A binder for this site has to cover exposed hydrocarbon while accommodating the polar groups around it. The target, a DUF721 domain-containing protein from the Bacteria candidate phyla, offers a nonpolar patch including Leu6, Leu9, Leu10, Pro11 and Ala26, beside strands bearing the charged Glu49, Arg95 and Arg97. Burying hydrocarbon is generally favorable, whereas burying a polar group carries a cost unless it finds a partner.

The target's sequence is: MSLQKLSNLLPENITELRTNAQIEGAQVCQLWNDYAKQFFLKTISEGHEAINFRDGVLTILISEAAFADEINNQKHKIMASVNHALGKNMVVSVRFRS

The starting design, a 74-residue minibinder, is: DFDDDDFFDEEERNPRLILRLIRVLAAVEKGDPDKAFRLFDAAYKEAGISPDSSSYKDSRKNLKRQVEEEAAAQ

Computed backbone of the complex, before any changes:
């Protein structure tokens, strides 16, 4: 996937911010969202989303507080899959937000 | 939940829009332009950017160009 192609789809204001960290963070979130589908049934897969990554911390938005326990039980496996795909241990921790 | 509306400010809205647009590009690469445009429109709506804005129109024109380029390359 080309960063130029992605940049061309962003609003002009966001494009001018041009932080590689924000783009890289979105790619980390996308990997979580893709790999998490392998660990959960549809209810939990659709009931949560990685929405931000910064300073080693992945933020997971959940639709119900009860989903946090289920995701916590699998989080280290999903983190390992994401970090393996990235080739380094970028994701250090996960936090939840409703 | 002690995270408030400030947590959904530009710091989070921008990464979410980028996240959505990665999926748009995946749809373009798979040769599914209808899905790409649907996902693009949904992403910009989620971000609160009006279809009448120049940002929306210009970015959508760029998506159309990328869809056309991908079709020509296949």
């Amino acid at each position: 996937m080309s960063l130029q192609k992605l940049s061309n789809l962003l609003p002009e204001n966001i494009t001018e911010l041009r932080t590689n960290a924000q783009i890289e963070g979105a790619q980390v979130c996308q990997l979580w969202n893709d790999y998490a589908k392998q660990f959960f049934l549809k209810t939990i897969s659709e009931g949560h989303e990685a929405i931000n990554f910064r300073d080693g911390v992945l933020t997971i938005l959940i639709s119900e507080a009860a989903f946090a326990d289920e995701i916590n039980n699998q989080k280290h496996k999903i983190m390992a899959s994401v970090n393996h795909a990235l080739g380094k241990n970028m994701v250090v921790s996960v936090r939840f937000r409703s | 939940d002690f995270d408030d509306d400030d947590f959904f400010d530009e710091e989070e809205r921008n990464p979410r829009l980028i996240l959505r647009l990665i999926r748009v590009l995946a749809a373009v690469e798979k040769g599914d332009p209808d899905k790409a445009f649907r996902l693009f429109d949904a992403a910009y709506k989620e971000a609160g950017i009006s279809p009448d804005s120049s940002s929306y129109k210009d970015s959508r024109k760029n998506l159309k160009r990328q869809v056309e380029e991908e079709a020509a390359a296949q």

The binder's first helix makes most of the contacts, while its second and third lie against the target's stretch from Lys5 to Pro11. All structures and effects on binding here are a model's predictions, not measurements. Each trial is compared with the baseline, the best design so far.

The first trial changes isoleucine 18 to glutamine and arginine 23 to histidine, both in the first helix. Ile18 packs against the target's Leu10, Gln22, Ile23 and Ala26, and Arg23 rests on the target's Gln30, near its positively charged Lys37. In the presence of these mutations, predicted binding appears diminished. No reliable pose emerges. A polar amide in nonpolar surroundings is a plausible cause, though the histidine may contribute.

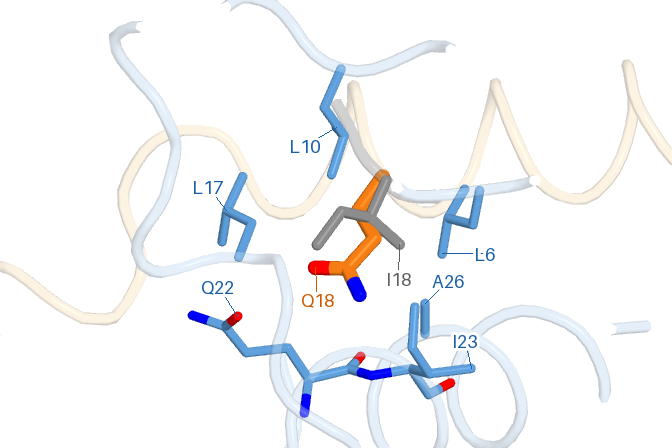
Isoleucine 18 to glutamine near the target's Leu10, Ile23 and Ala26, with the old side chain gray, the new one orange and target residues blue. In every panel, a dashed line is a polar contact in that particular model; the text counts only contacts that most of the models share.

The second trial changes aspartate 1 to asparagine and isoleucine 18 to aspartate. Asp1, at the chain's tip, has no lasting target contact, while Ile18 occupies the patch just described. It seems that the pair is unfavorable to predicted binding. Again the binder cannot be placed with confidence. The likelier culprit is Asp18, since burying a carboxylate strips away its water.

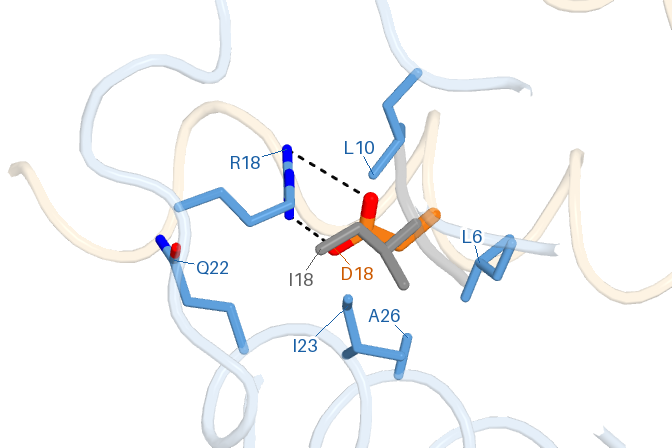
Isoleucine 18 to aspartate near the target's Leu10, Ile23 and Ala26.

Next comes arginine 23 to alanine alone, removing the side chain that lies on the target's Gln30. If this mutation is applied, binding is expected to stay about flat, so the baseline stands. Ala23 makes no steady contact. Perhaps lost packing is offset by relief of repulsion from the target's Lys37.

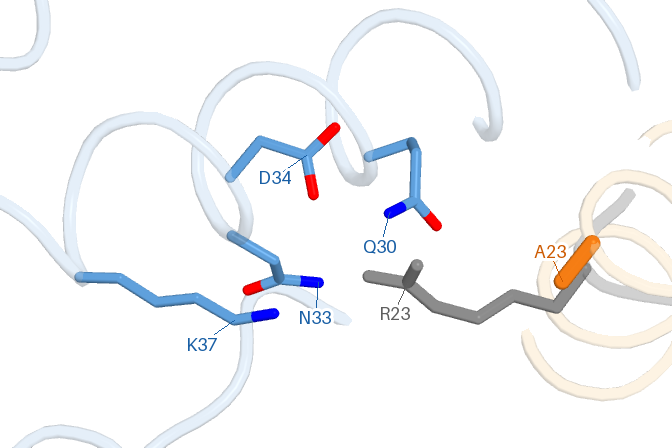
Arginine 23 to alanine near the target's Gln30 and Lys37.

The fourth trial changes proline 15 to glutamine and leucine 19 to threonine, in the first helix. Pro15 only grazes the target's Ala26, Ile51 and Asn52, and Leu19 packs on its Cys29 and Gln30. With these mutations, predicted binding appears greatly enhanced, and both enter the baseline. Gln15 packs on the target's Gly25, Ala26 and Asn52, and hydrogen-bonds to Asn52 and the backbones of Gln22 and Phe53. Thr19 makes only slight contact, while the binder's Glu12 gains a salt bridge to the target's Arg95. The well-partnered amide probably explains much of the gain, although neither mutation is tested alone.

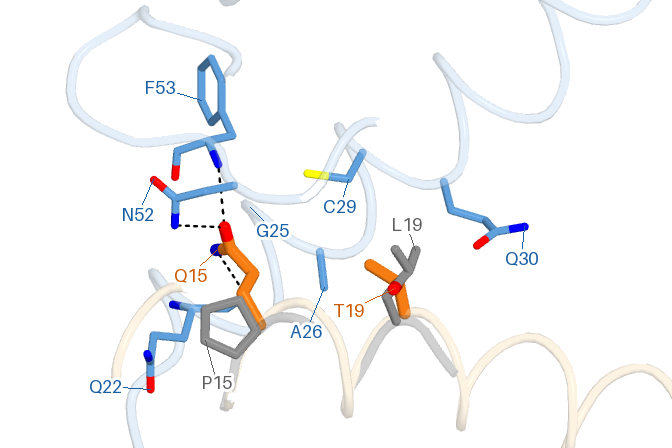
Proline 15 to glutamine and leucine 19 to threonine near the target's Gln22, Ala26, Asn52 and Phe53.

In the second helix, the fifth trial changes phenylalanine 40 to tyrosine and tyrosine 44 to arginine. Phe40 brushes the target's Leu9, while Tyr44 hydrogen-bonds to that residue's backbone and packs on the target's Pro11. These mutations seem unfavorable to modelled binding. Tyr40 remains marginal, Arg44 finds no stable partner, and the binder's Ile49 also leaves Pro11. A flexible cation is probably a poor substitute for a ring that both covers proline and positions a hydroxyl.

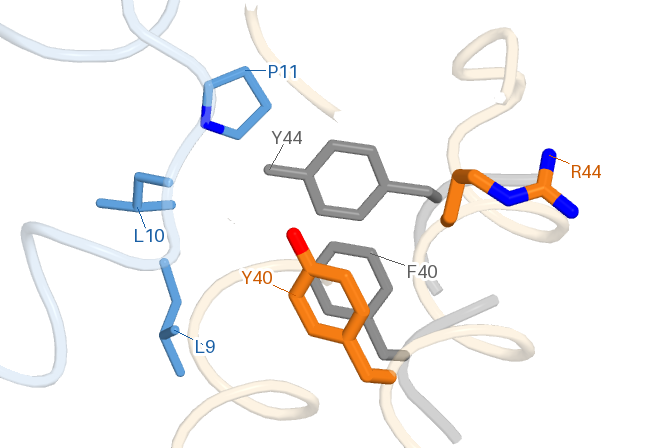
Tyrosine 44 to arginine and phenylalanine 40 to tyrosine near the target's Leu9, Leu10 and Pro11.

The sixth trial changes arginine 16 to leucine and isoleucine 22 to tryptophan, in the first helix. Arg16 forms a salt bridge with the target's Glu49 and packs on its Ile51; Ile22 contacts the target's Met1, Leu6, Ala26 and Gln27. If both are applied, binding is predicted to fall sharply. Leu16 keeps only the packing, although the binder's Arg23 now pairs with Glu49. Trp22 touches the target's Leu6, Gln27 and Gln30, losing Met1 and Ala26. The missing charge, the bulky ring or both could be responsible.

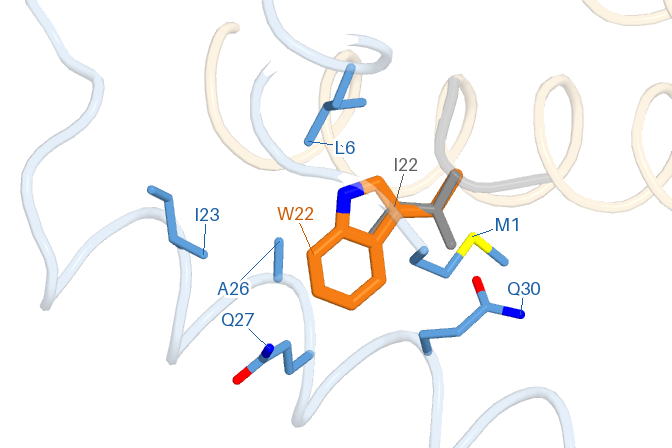
Isoleucine 22 to tryptophan near the target's Leu6, Ala26, Gln27 and Gln30.

The seventh trial changes isoleucine 18 to leucine, at the position facing the target's Leu10, Gln22, Ile23 and Ala26. In its presence, predicted binding appears enhanced, and Leu18 joins the baseline. It keeps those partners and adds the target's Leu17. Moving the branch one carbon outward presumably improves the fit while preserving nonpolar character, and leucine also suits helices better.

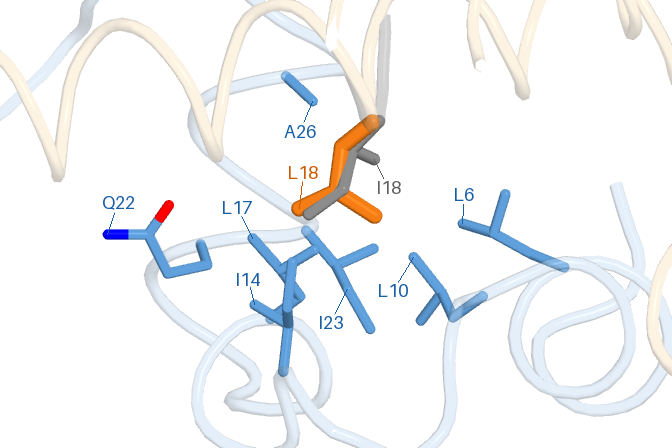
Isoleucine 18 to leucine near the target's Leu10, Leu17, Ile23 and Ala26.

The eighth trial changes glutamine 15 to leucine and glutamine 66 to arginine. Gln15 hydrogen-bonds to the target's Gln22, Asn52 and Phe53, and Gln66, in the third helix, to the backbone of its Lys5. The combination seems strongly unfavorable to predicted binding. Leu15 merely packs on the target's Ala26 and Asn52, while Arg66 puts positive charge beside Lys5. Both positions lose their hydrogen bonds, so either may account for the decline.

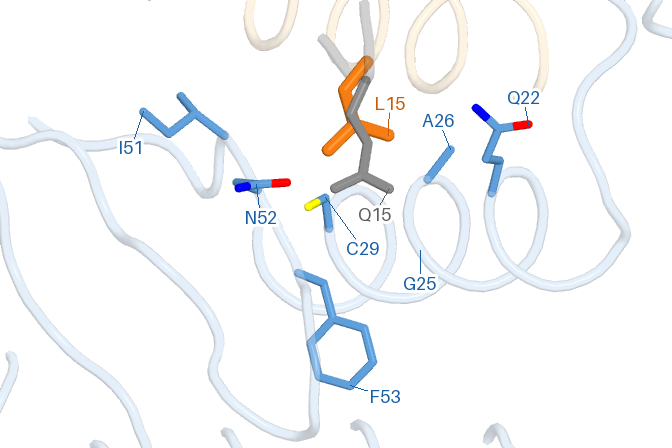
Glutamine 15 to leucine near the target's Gln22, Ala26, Asn52 and Phe53.

The ninth trial changes leucine 17 to lysine and serine 55 to aspartate. These residues, in the first and third helices, both pack on the target's Pro11. With the mutations applied, binding is expected to drop steeply. Lys17 leaves the proline and scarcely reaches the target's Ile14, while Asp55 stays against Pro11. The likely cost is lost nonpolar cover, a charge pressed against the ring, or both.

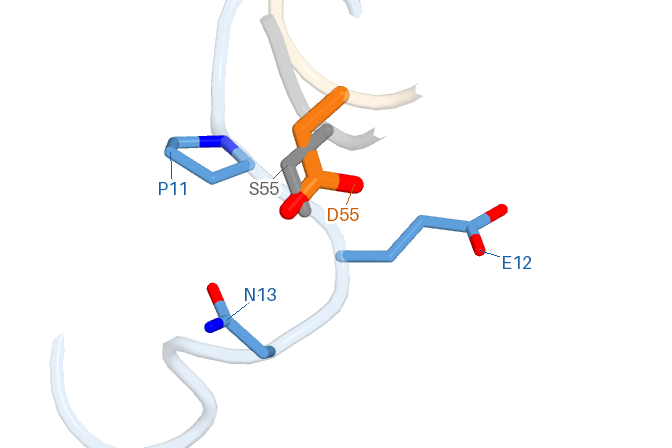
Serine 55 to aspartate near the target's Pro11, Glu12 and Asn13.

The tenth trial changes arginine 16 to asparagine and leucine 18 to tyrosine. Arg16 pairs with the target's Glu49, and Leu18 nestles among its Leu10, Leu17 and Ile23. In their presence, predicted binding appears greatly diminished. No trustworthy pose results. Asparagine cannot form the salt bridge, and tyrosine may be too large for a space that suits leucine.

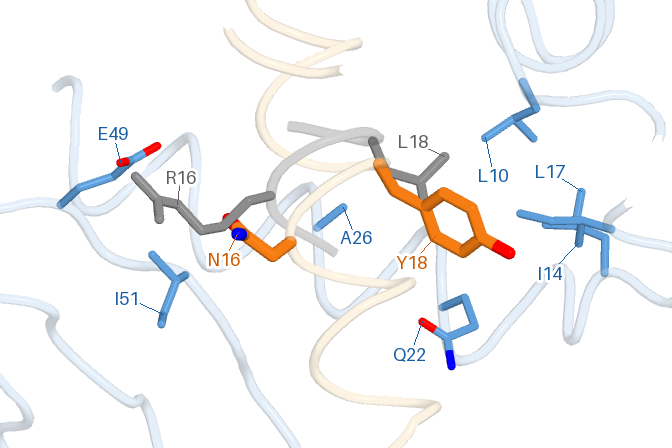
Leucine 18 to tyrosine and arginine 16 to asparagine near the target's Leu10, Leu17, Glu49 and Ile51.

The eleventh trial changes the binder's alanine 26 to glutamine, at a first-helix position without steady target contact. The mutation seems inconsequential for predicted binding and is not kept. Gln26 finds no partner either, probably because it lies beyond the interface.

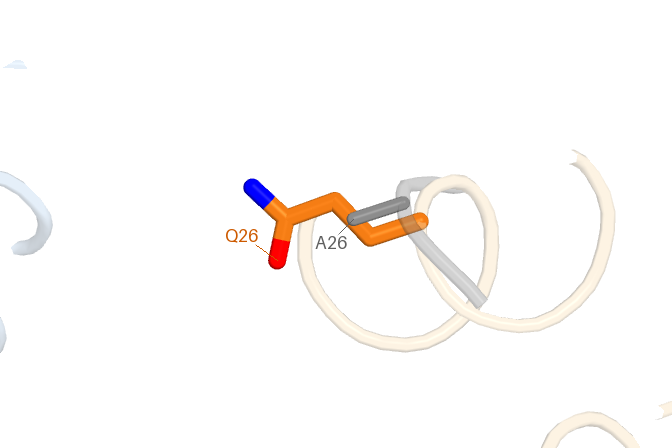
Alanine 26 to glutamine, with no target residue close enough to be drawn.

The twelfth trial changes phenylalanine 7 to tryptophan and leucine 17 to phenylalanine, in the first helix. Phe7 has no persistent contact in this baseline, and Leu17 packs on the target's Pro11. If both are applied, binding is predicted to go up, and they are carried forward. Trp7 lies against the target's Arg54, and Phe17 spans its Pro11 and Leu17. Aromatic faces suit both arginine and proline, so either larger side chain could supply the gain.

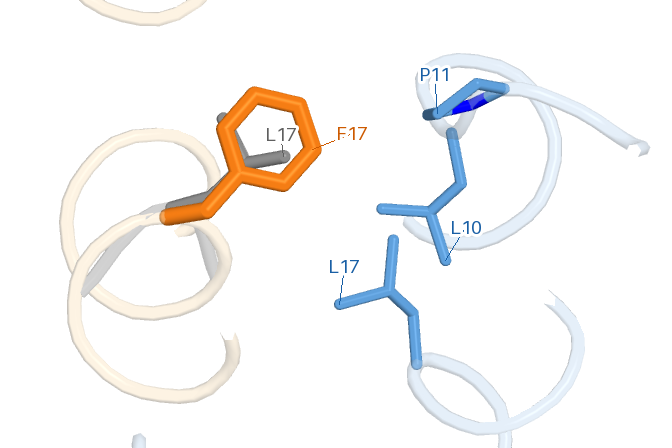
Leucine 17 to phenylalanine near the target's Leu10, Pro11 and Leu17.

The thirteenth trial changes serine 59 to alanine, where the third helix touches the target's Leu9. In its presence, modelled binding appears essentially unaffected, and serine stays. Ala59 retains the packing, which suggests that the hydroxyl contributes little in this baseline.

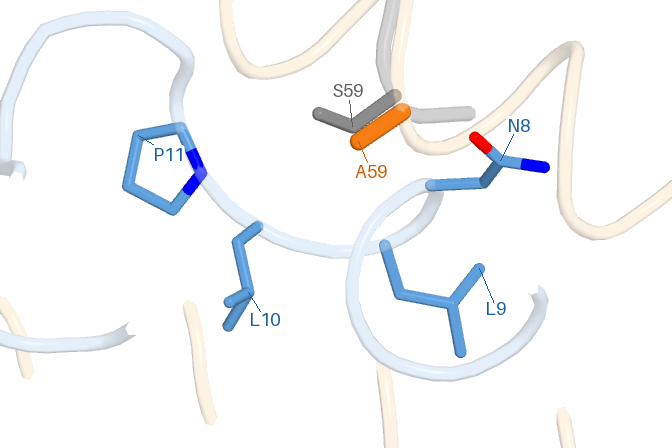
Serine 59 to alanine near the target's Asn8, Leu9 and Leu10.

The fourteenth trial changes phenylalanine 17 to leucine and glutamine 66 to methionine. Phe17 covers the target's Pro11 and Leu17, and Gln66 hydrogen-bonds to its Lys5 backbone. The pair seems highly unfavorable to predicted binding. The binder's restored leucine reaches only Pro11. Met66 packs on the target's Lys5, Asn8 and Leu9, but the hydrogen bond is gone. Its broader packing apparently cannot make up for the losses at the two positions.

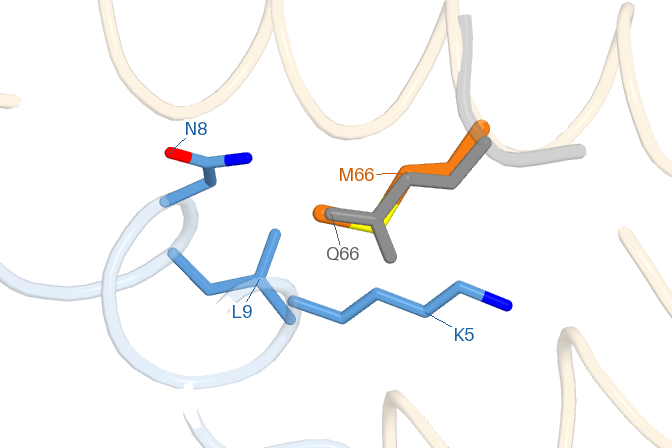
Glutamine 66 to methionine near the target's Lys5, Asn8 and Leu9.

The fifteenth trial changes glutamate 29 to aspartate in the first helix and leucine 63 to asparagine in the third. Glu29 skims the target's Met1, and Leu63 packs on its Leu9. With both applied, binding is expected to stay roughly level, and neither is kept. Asp29 forms a salt bridge with the target's Lys5, while Asn63 still touches Leu9. The new charge pair may offset poorer nonpolar packing, or both effects may be small.

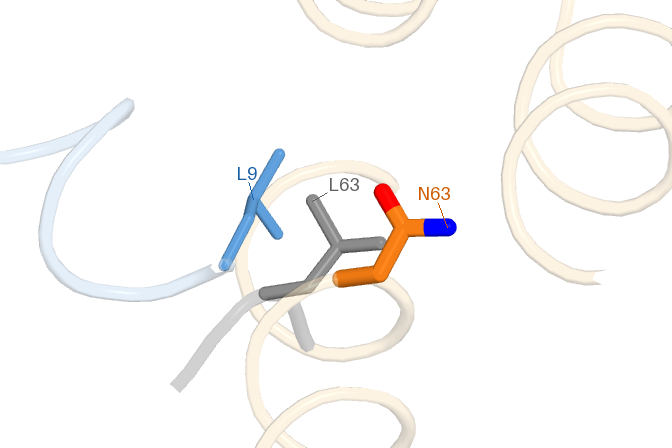
Leucine 63 to asparagine near the target's Leu9.

The sixteenth trial changes glutamine 15 to tryptophan and arginine 23 to threonine. Gln15 hydrogen-bonds to the target's Asn52 and Phe53 backbone, while Arg23 now only grazes its Gln30. In their presence, predicted binding appears severely diminished. The complex has no dependable pose. Since alanine was tolerated at position 23 earlier, suspicion falls on the tryptophan, which probably crowds the site and cannot reproduce the amide's bonding.

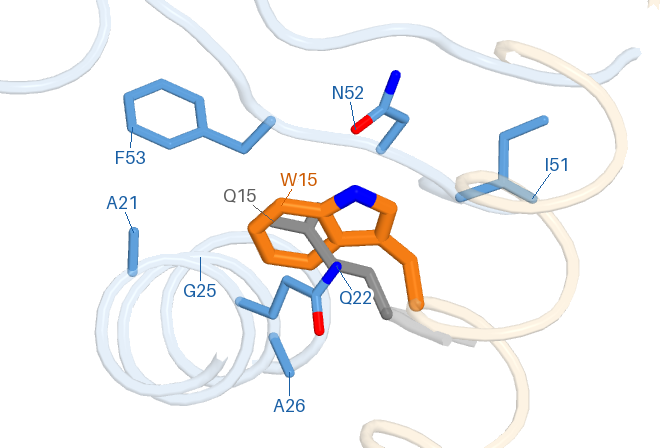
Glutamine 15 to tryptophan near the target's Gln22, Gly25, Asn52 and Phe53.

The seventeenth trial changes aspartate 1 to serine and arginine 23 to glutamine. Asp1 lacks a steady contact, and Arg23 sits at the edge of the target's Gln30. These mutations seem favorable to predicted binding, and both are kept. Ser1 remains unengaged, while Gln23 packs on Gln30 and hydrogen-bonds to it. That amide pairing is the likelier source of the gain, though it is not tested alone.

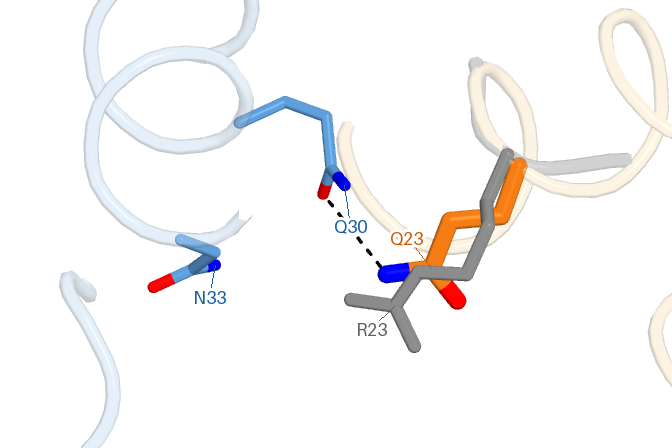
Arginine 23 to glutamine near the target's Gln30 and Asn33.

This design is the best overall, with a confidently modelled interface and much better predicted binding than the start. It carries Ser1, Trp7, Gln15, Phe17, Leu18, Thr19 and Gln23.

Its sequence is: SFDDDDWFDEEERNQRFLTRLIQVLAAVEKGDPDKAFRLFDAAYKEAGISPDSSSYKDSRKNLKRQVEEEAAAQ

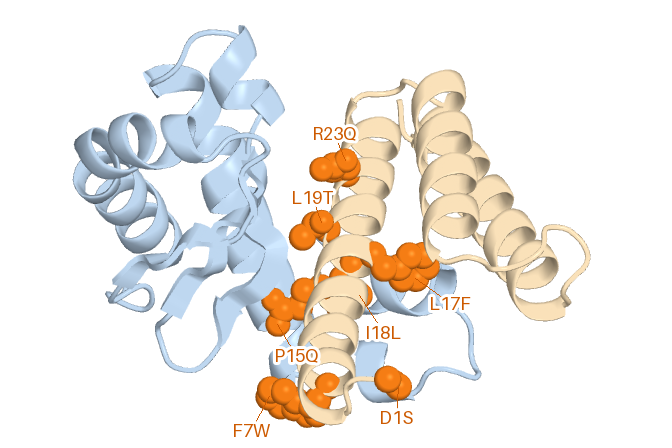
The whole final complex, with the target pale blue, the binder pale orange and side chains that differ from the start as orange spheres.

The predictions favor a first helix with a well-fitted nonpolar face: leucine at 18 among the target's Leu10, Leu17 and Ile23, phenylalanine at 17 over its Pro11, and isoleucine at 22 against its Leu6 and Ala26. The binder's Leu21 and Leu25, never varied, cover the target's Leu9, and Trp7 rests on its Arg54.

Around that face, they favor polar side chains with definite partners. The binder's Gln15 bonds to the target's Phe53 backbone, Arg16 to Glu49 and Gln23 to Gln30, while Tyr44 and Gln66 engage the target's backbone at Leu9 and Lys5. Binder positions 26 and 59 tolerate the substitutions tried.

What they suggest avoiding is polar or charged groups at 18, charges against the target's Pro11, large rings at 15, 18 or 22, and removal of the polar anchors at 15, 16, 44 and 66. These cautions come from paired mutations, so the share of each position remains an inference.